Q: What is the target, and where does the binder sit on it?

A: It is a DUF4160 domain-containing protein from Bacteroidota. The site consists mainly of a loop and the lysine-rich helix that follows it. All structures and binding effects here are computed predictions, not experimental measurements.

Q: The target sequence is: MPTFYVIDGVKIQLFFRDHNPPHFHAEFAEYKALIRIDDRQVLEGKLPKNKQKKILTWAKEHQEELMEIWLELQMTDED

The starting antibody Fv is: VH: QVQLKESGPGLVAPSQSLSITCTVSGFSLTSYAVNWIRQPPGKGLEWLGMIGGAGWTSYNSALKSRLSITKDNSKSQVFLKMNSLQTDDTARYYCAREEKIDEYDDTIAYWGQGTLVTVSA VL: DIQMTQTTSSLSASLGDRVTISCRASHDIDKYVNWYQQKPDGTLKLLIYYASRLYSGVPSRFSGSGSGTDYSLTISNLEQEDVATYFCQQDNILPYTFGGGTKLEIK

Computed backbone of the complex, before any changes:
Amino acid sequence: MPTFYVIDGVKIQLFFRDHNPPHFHAEFAEYKALIRIDDRQVLEGKLPKNKQKKILTWAKEHQEELMEIWLELQMTDED
Amino acid sequence: QVQLKESGPGLVAPSQSLSITCTVSGFSLTSYAVNWIRQPPGKGLEWLGMIGGAGWTSYNSALKSRLSITKDNSKSQVFLKMNSLQTDDTARYYCAREEKIDEYDDTIAYWGQGTLVTVSA
Amino acid sequence: DIQMTQTTSSLSASLGDRVTISCRASHDIDKYVNWYQQKPDGTLKLLIYYASRLYSGVPSRFSGSGSGTDYSLTISNLEQEDVATYFCQQDNILPYTFGGGTKLEIK
Repeated sequence: MPTFYVIDGVKIQLFFRDHNPPHFHAEFAEYKALIRIDDRQVLEGKLPKNKQKKILTWAKEHQEELMEIWLELQMTDED
Repeated sequence: QVQLKESGPGLVAPSQSLSITCTVSGFSLTSYAVNWIRQPPGKGLEWLGMIGGAGWTSYNSALKSRLSITKDNSKSQVFLKMNSLQTDDTARYYCAREEKIDEYDDTIAYWGQGTLVTVSA
Repeated sequence: DIQMTQTTSSLSASLGDRVTISCRASHDIDKYVNWYQQKPDGTLKLLIYYASRLYSGVPSRFSGSGSGTDYSLTISNLEQEDVATYFCQQDNILPYTFGGGTKLEIK
């Protein structure tokens, strides 16, 4: 599992060839959420509010970086 | 103006299913979560579950096996279905919308008037 | 699940009084506590969110305080329209949970 960041104990993960729209996975203990990168909409799941607020604030500030990682992970060496 | 209104069957026999419709206006169901809460007569409030703007649902685990929350964004309607009703499911059922209190935080703020459902043998 | 406890189920006070309604959470909920007013006809209104923030349009005689597991709602200068049942609710962790309510009457 490629964890790219840990923010206040929340693991931020992006996966190779994941489905659209561009999103990241956030994990804290048994809680998981899928969060859309370009507007921070929660697509699935829910973290505790105190954790989720921190992640969404952080994600806005790092939106371009998250999108660059997403795009790299979707790239393939087309044969 | 933001409004929510519940419409339900009133009286239901035990072991049957409950269906309640929450009709909303003044906002888009694609942008806001809607919650379902019930209150038995003379008792407190119990959160049943929610449906998010993107369609994701969460249910109170005590009731999860009997609950289904769905919506039709184009009709501005949210649906609550509860199976296997018993007399202790008698309650006033509310739908309620979250308010965005800042960019990343929300709170249940807009309530429907509630609809009474009586489960009686 | 987080249990929210309001040990006082009923409270009687006079016009102009100051009353305080207590709410205790079974676990630390990081100020994610809301207070709701339910009028006798069953209508619900948000008063206070995030433990102490006054919701838009709510009279300033309502205030909230607390942290950790202990929270309270204070109503100053009690008015006849304040006859209602008051519920605390936590919204940090699903499922959202409510206190049992405190019914306020004016004597």

How are the residues named?

A: H: and L: mark the binder's heavy and light chains, and target residues have no prefix. Numbering runs sequentially along each chain.

Q: Do H:D102E and H:Y104H make the binder stick better?

A: No, predicted binding stays roughly where it was. In CDR-H3, H:Asp102 forms a salt bridge with Lys53, which the longer glutamate only grazes. Histidine keeps H:Tyr104's packing on Leu56 and adds Arg40, perhaps compensating. The starting Fv remains the working design, against which variants are compared.

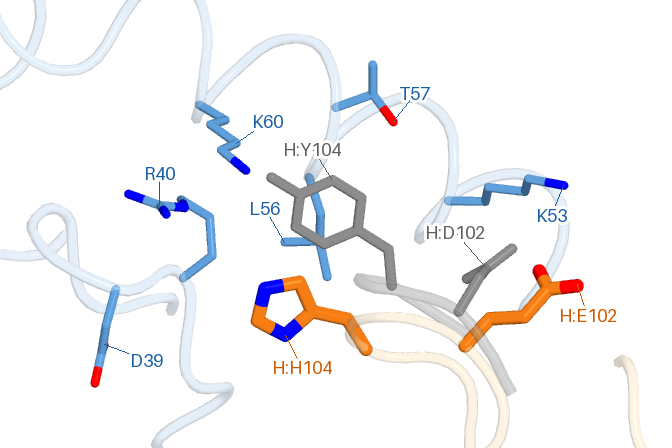
H:D102E and H:Y104H, with old side chains gray, new ones orange, and target residues including Arg40, Lys53 and Leu56 blue. Only one of the repeated predictions is pictured each time, with dashes for its possible hydrogen bonds; the description keeps to bonds found in a majority of the models.

Q: Does the variant with L:I93V and L:L94T gain or lose affinity?

A: It gains predicted affinity and becomes the working design. In CDR-L3, valine rests on Tyr31 and Pro48 just as isoleucine does. Threonine gives up leucine's packing on Lys46, and H:Trp56 loses that contact too. These changes do not explain the gain.

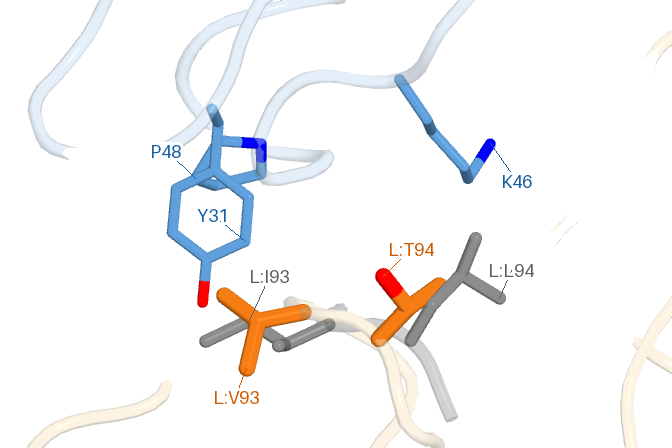
L:I93V and L:L94T beside Tyr31, Lys46 and Pro48.

Q: Should H:D102T and L:N92Y go into affinity maturation?

A: No, they are predicted to undermine binding. Threonine cannot keep the Lys53 salt bridge. In CDR-L3, tyrosine lies against Pro48 and Asn50 and retains the main-chain bond to Lys49, but loses L:Asn92's side-chain hydrogen bonds to the backbone of Lys49 and Asn50. Either loss could matter.

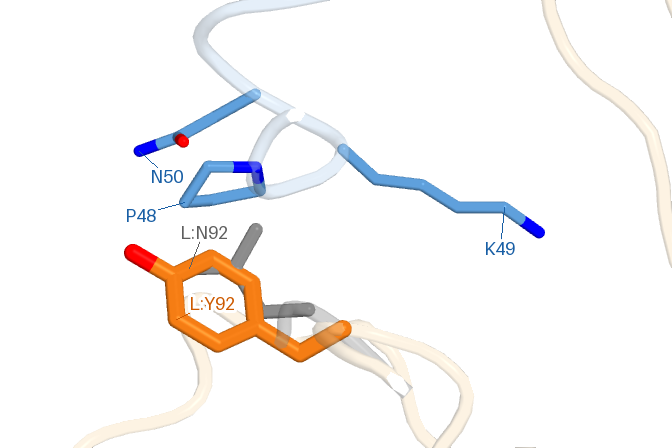
L:N92Y beside Pro48, Lys49 and Asn50.

Q: Will the H:D106N, L:Y96D variant bind better or worse?

A: Worse, by prediction. Neutral asparagine keeps H:Asp106's backbone hydrogen bond to Lys49 but not its salt bridge, and H:Asp102's bridge also goes. L:Tyr96 skims Lys46 and Lys49, while aspartate finds no lasting partner. Lost charge pairing is a plausible cause.

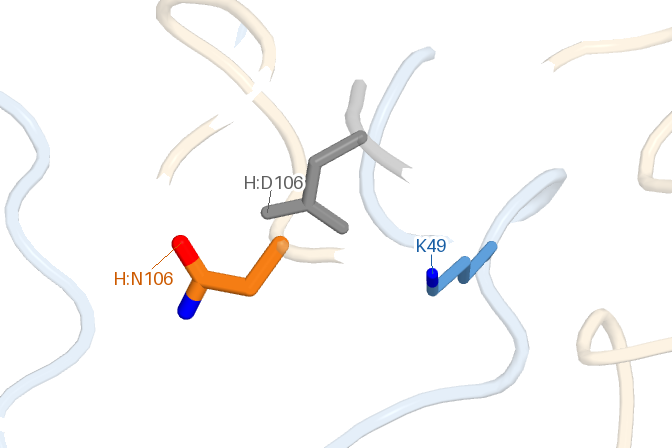
H:D106N beside Lys49.

Q: Any binding benefit from H:W56D with H:Y104F?

A: No predicted benefit, and no harm, so neither is kept. In CDR-H2, H:Trp56 lies on Glu44 and Gly45, whereas aspartate only brushes Val42. H:Tyr104 now hydrogen-bonds to Arg40 and packs against it, Leu56 and Thr57. Phenylalanine leaves Arg40 but covers Leu56, Thr57 and Lys60, suggesting that the hydroxyl is dispensable.

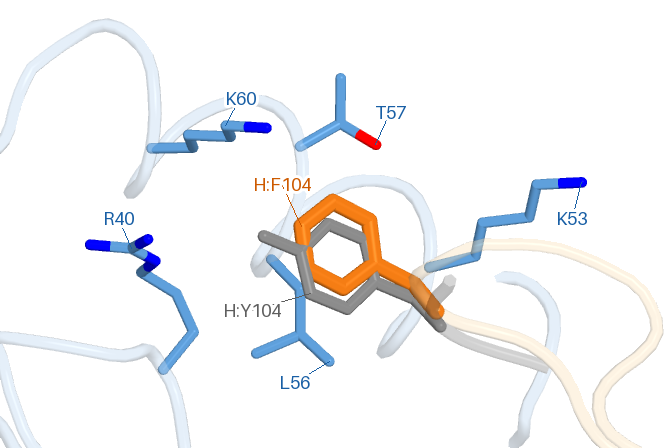
H:Y104F among Arg40, Leu56, Thr57 and Lys60.

Q: What is the effect of H:D105Y with H:D106E?

A: Neutral, as modelled, so the working design stands. Tyrosine leans on Lys49, which H:Asp105 hardly reaches, and the longer H:Glu106 pairs with Lys46 as well as Lys49. The loss of H:Asp102's bridge to Lys53 may offset these gains.

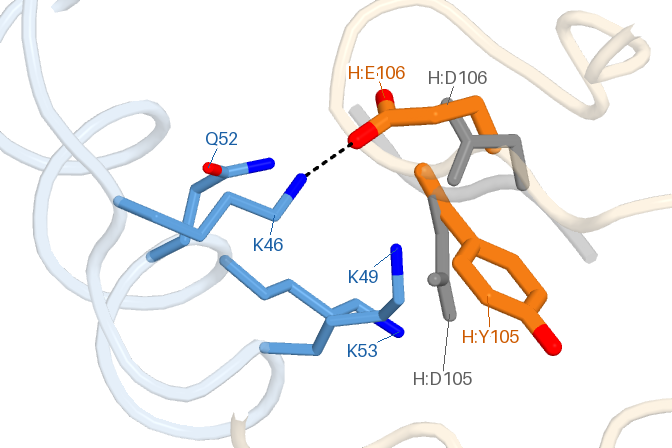
H:D105Y and H:D106E near Lys46, Lys49 and Lys53.

Q: Do L:D91W and L:Y96E tighten binding?

A: No, predicted binding becomes far worse. Tryptophan still touches Lys49 but removes L:Asp91's salt bridge to it, and H:Asp106 loses its backbone bond to the same lysine. Glutamate drops L:Tyr96's faint contacts. Bulk in place of charge probably suits Lys49 poorly, though neither swap is tested alone.

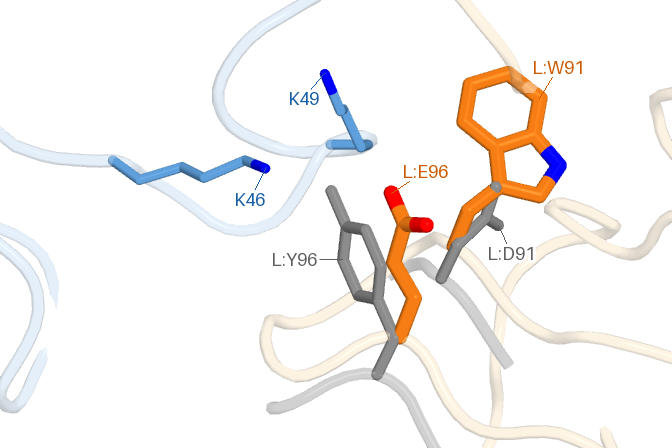
L:D91W and L:Y96E beside Lys46 and Lys49.

Q: Is affinity gained or lost with H:W56I and H:Y104D?

A: It is predicted to fall. Isoleucine trades packing on Glu44 and Gly45 for glancing contact with Val42 and Leu43. Aspartate loses the tyrosine's hold on Arg40 and Thr57 and scarcely meets Leu56. A short, charged side chain seems a poor match for that leucine.

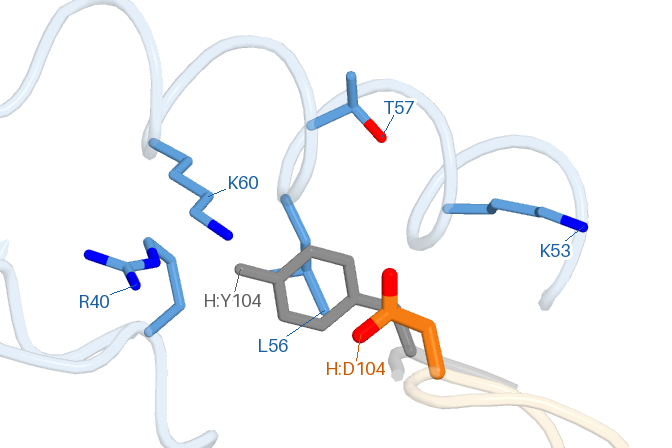
H:Y104D near Arg40, Leu56 and Thr57.

Q: Are H:D102Q and H:Y104L worth carrying forward?

A: No, they weaken modelled binding. Glutamine forfeits the Lys53 salt bridge. Leucine fits against Lys53, Leu56 and Thr57 but leaves Arg40. The missing charge, the missing ring or both may be responsible.

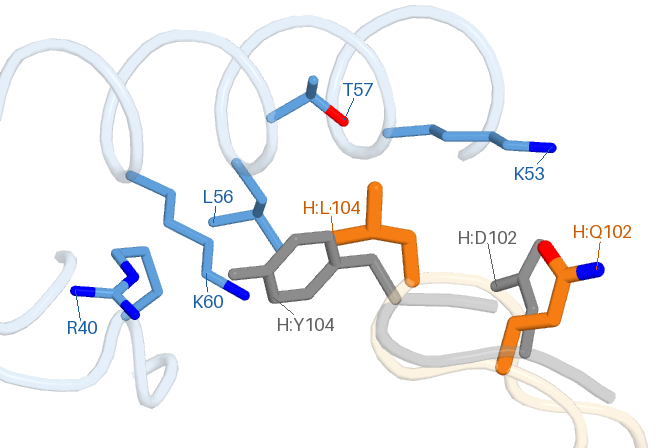
H:D102Q and H:Y104L near Arg40, Lys53, Leu56 and Thr57.

Q: Will L:N92D with L:V93I bind better or worse?

A: It is expected to bind worse. Aspartate preserves asparagine's hydrogen bonds to Lys49 and Asn50, and isoleucine meets Tyr31 and Pro48 as valine does, so the contacts offer no explanation.

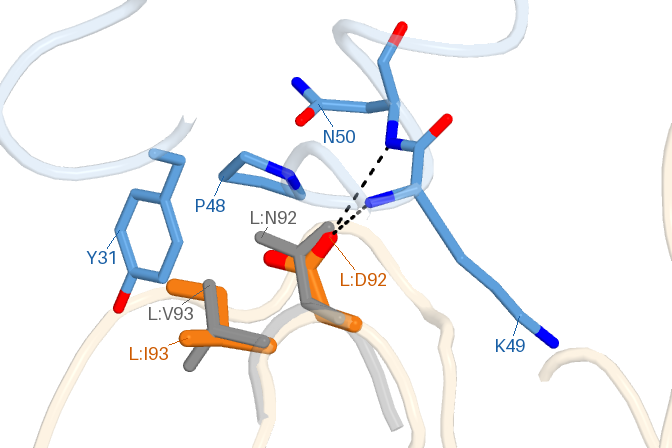
L:N92D and L:V93I beside Tyr31, Pro48, Lys49 and Asn50.

Q: Any benefit from H:W56Y with H:D102Q?

A: None, the pair is a predicted liability. The smaller ring keeps Glu44 but loses Gly45. Glutamine replaces the Lys53 salt bridge with a hydrogen bond, probably a weaker attraction to a charged lysine.

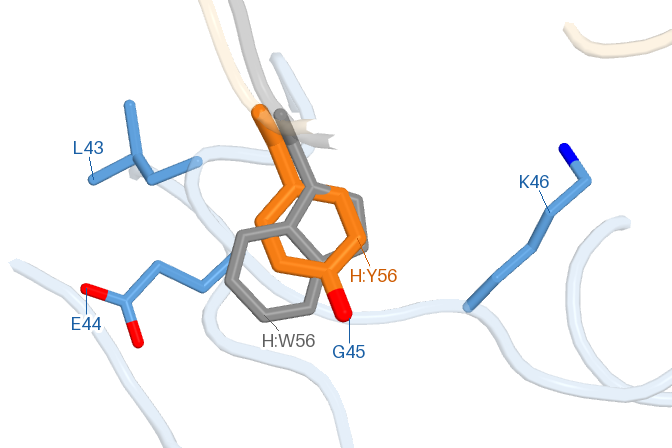
H:W56Y alongside Leu43, Glu44, Gly45 and Lys46.

Q: How do H:D102N and H:Y104L affect binding?

A: Negatively, the prediction says. Asparagine loses the Lys53 bridge and makes no stable contact. Leucine touches Lys53 and Leu56 but misses Arg40 and Thr57. Again charge and ring disappear together, so their effects cannot be separated.

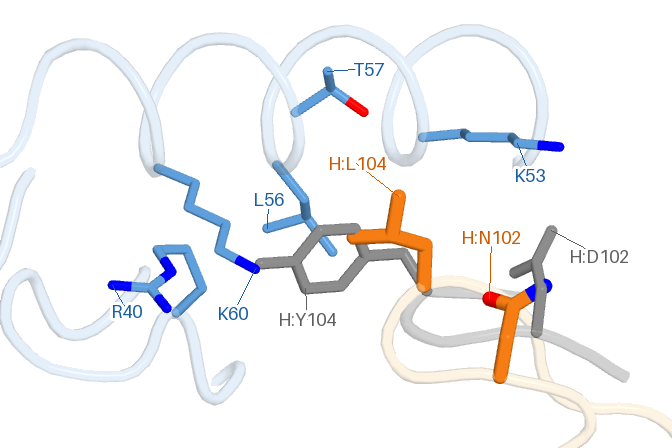
H:D102N and H:Y104L among Arg40, Lys53, Leu56 and Thr57.

Q: Do H:I101V and L:T94L make the binder stick better?

A: Yes, predicted binding improves, and both enter the working design. Neither H:Ile101 nor its replacement steadily touches the target. Where threonine only grazes Tyr31 and Lys46, the restored leucine packs against both and bonds to Tyr31 through its backbone. H:Glu98 gains a salt bridge to Lys46, while H:Asp102 loses its own to Lys53. Fuller nonpolar packing may help, but the valine could also contribute by shaping CDR-H3.

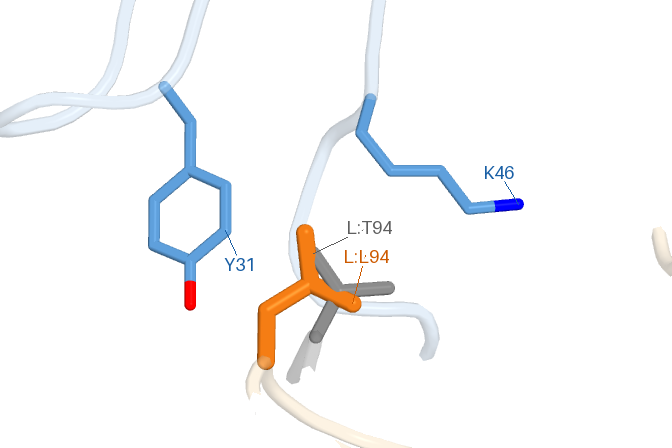
L:T94L beside Tyr31 and Lys46.

Q: Does the H:W56D, H:D106E variant gain or lose affinity?

A: It gains computed affinity and becomes the working design. Aspartate gives up tryptophan's packing on Gly45 and Lys46, but keeps Glu44 and hydrogen-bonds to the Gly45 backbone. H:Glu106 retains the backbone bond to Lys49, and neighbouring H:Asp105 gains a salt bridge to that lysine. Each swap also appears in an earlier neutral variant, so their value probably depends on the surrounding residues.

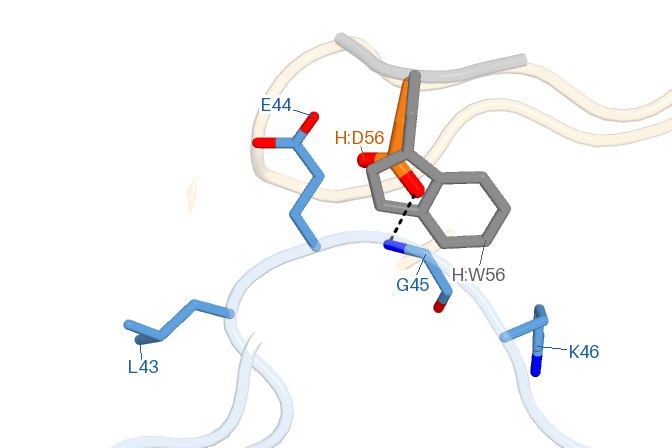
H:W56D alongside Leu43, Glu44, Gly45 and Lys46.

Q: Should H:E103S and H:E106P go into affinity maturation?

A: No, they are predicted to weaken binding. Serine loses H:Glu103's salt bridge to Lys60. Proline keeps the backbone bond to Lys49, but H:Asp105's bridge breaks and H:Tyr104 slips off Lys53 and Thr57. Besides the lost charges, proline's rigidity may distort the loop.

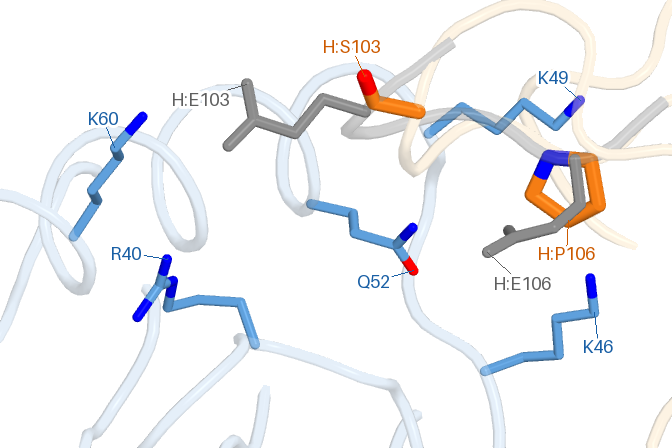
H:E103S and H:E106P near Lys46, Lys49 and Lys60.

Q: Will H:D56H with L:Y32D bind better or worse?

A: Far worse, as modelled. Histidine bonds to Glu44 through its backbone but loses Gly45. In CDR-L1, L:Tyr32 covers Lys49 and Asn50 and hydrogen-bonds to the Lys49 backbone. Aspartate keeps only the Lys49 packing, and H:Tyr104 loses contacts too. New salt bridges to Lys53 from L:Asp32 and H:Asp105 apparently cannot make up for the poorer fit.

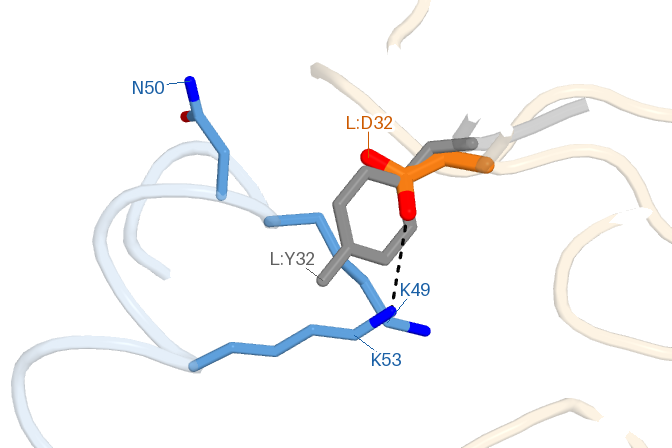
L:Y32D beside Lys49, Asn50 and Lys53.

Q: Which design is best overall?

A: The one carrying H:W56D, H:I101V, H:D106E and L:I93V. It is predicted to bind far better than the start, with a confidently modelled interface.

Its sequence is: VH: QVQLKESGPGLVAPSQSLSITCTVSGFSLTSYAVNWIRQPPGKGLEWLGMIGGAGDTSYNSALKSRLSITKDNSKSQVFLKMNSLQTDDTARYYCAREEKVDEYDETIAYWGQGTLVTVSA VL: DIQMTQTTSSLSASLGDRVTISCRASHDIDKYVNWYQQKPDGTLKLLIYYASRLYSGVPSRFSGSGSGTDYSLTISNLEQEDVATYFCQQDNVLPYTFGGGTKLEIK

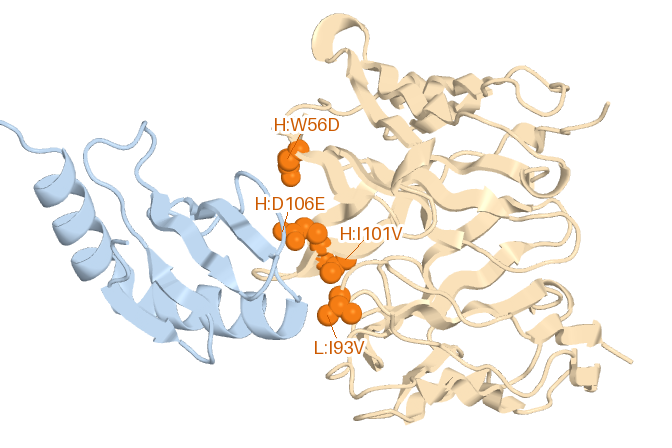
The final complex, with the target pale blue, the binder pale orange and side chains that differ from the start as orange spheres.

Q: What does this target want from a binder?

A: The predictions favor acids placed against its lysines: L:Asp91 and H:Asp105 at Lys49, H:Glu98 at Lys46, and H:Glu103 at Lys60. They also favor close fit, with L:Tyr32 and L:Asn92 holding Lys49 and Asn50, an aromatic ring at H:104 over Leu56, and nonpolar L:Val93 and L:Leu94 against Pro48 and Tyr31. H:Asp56, bonding to the loop backbone, does well together with H:Glu106.

They disfavor variants that neutralize the acids at H:102, H:103, H:106 or L:91, and those that replace the tyrosines at L:32, L:96 or H:104 with acids. Because the swaps come in pairs, these single-position preferences are inferences. Overall, negative charge appears useful where it reaches a partner without displacing important packing or backbone hydrogen bonds.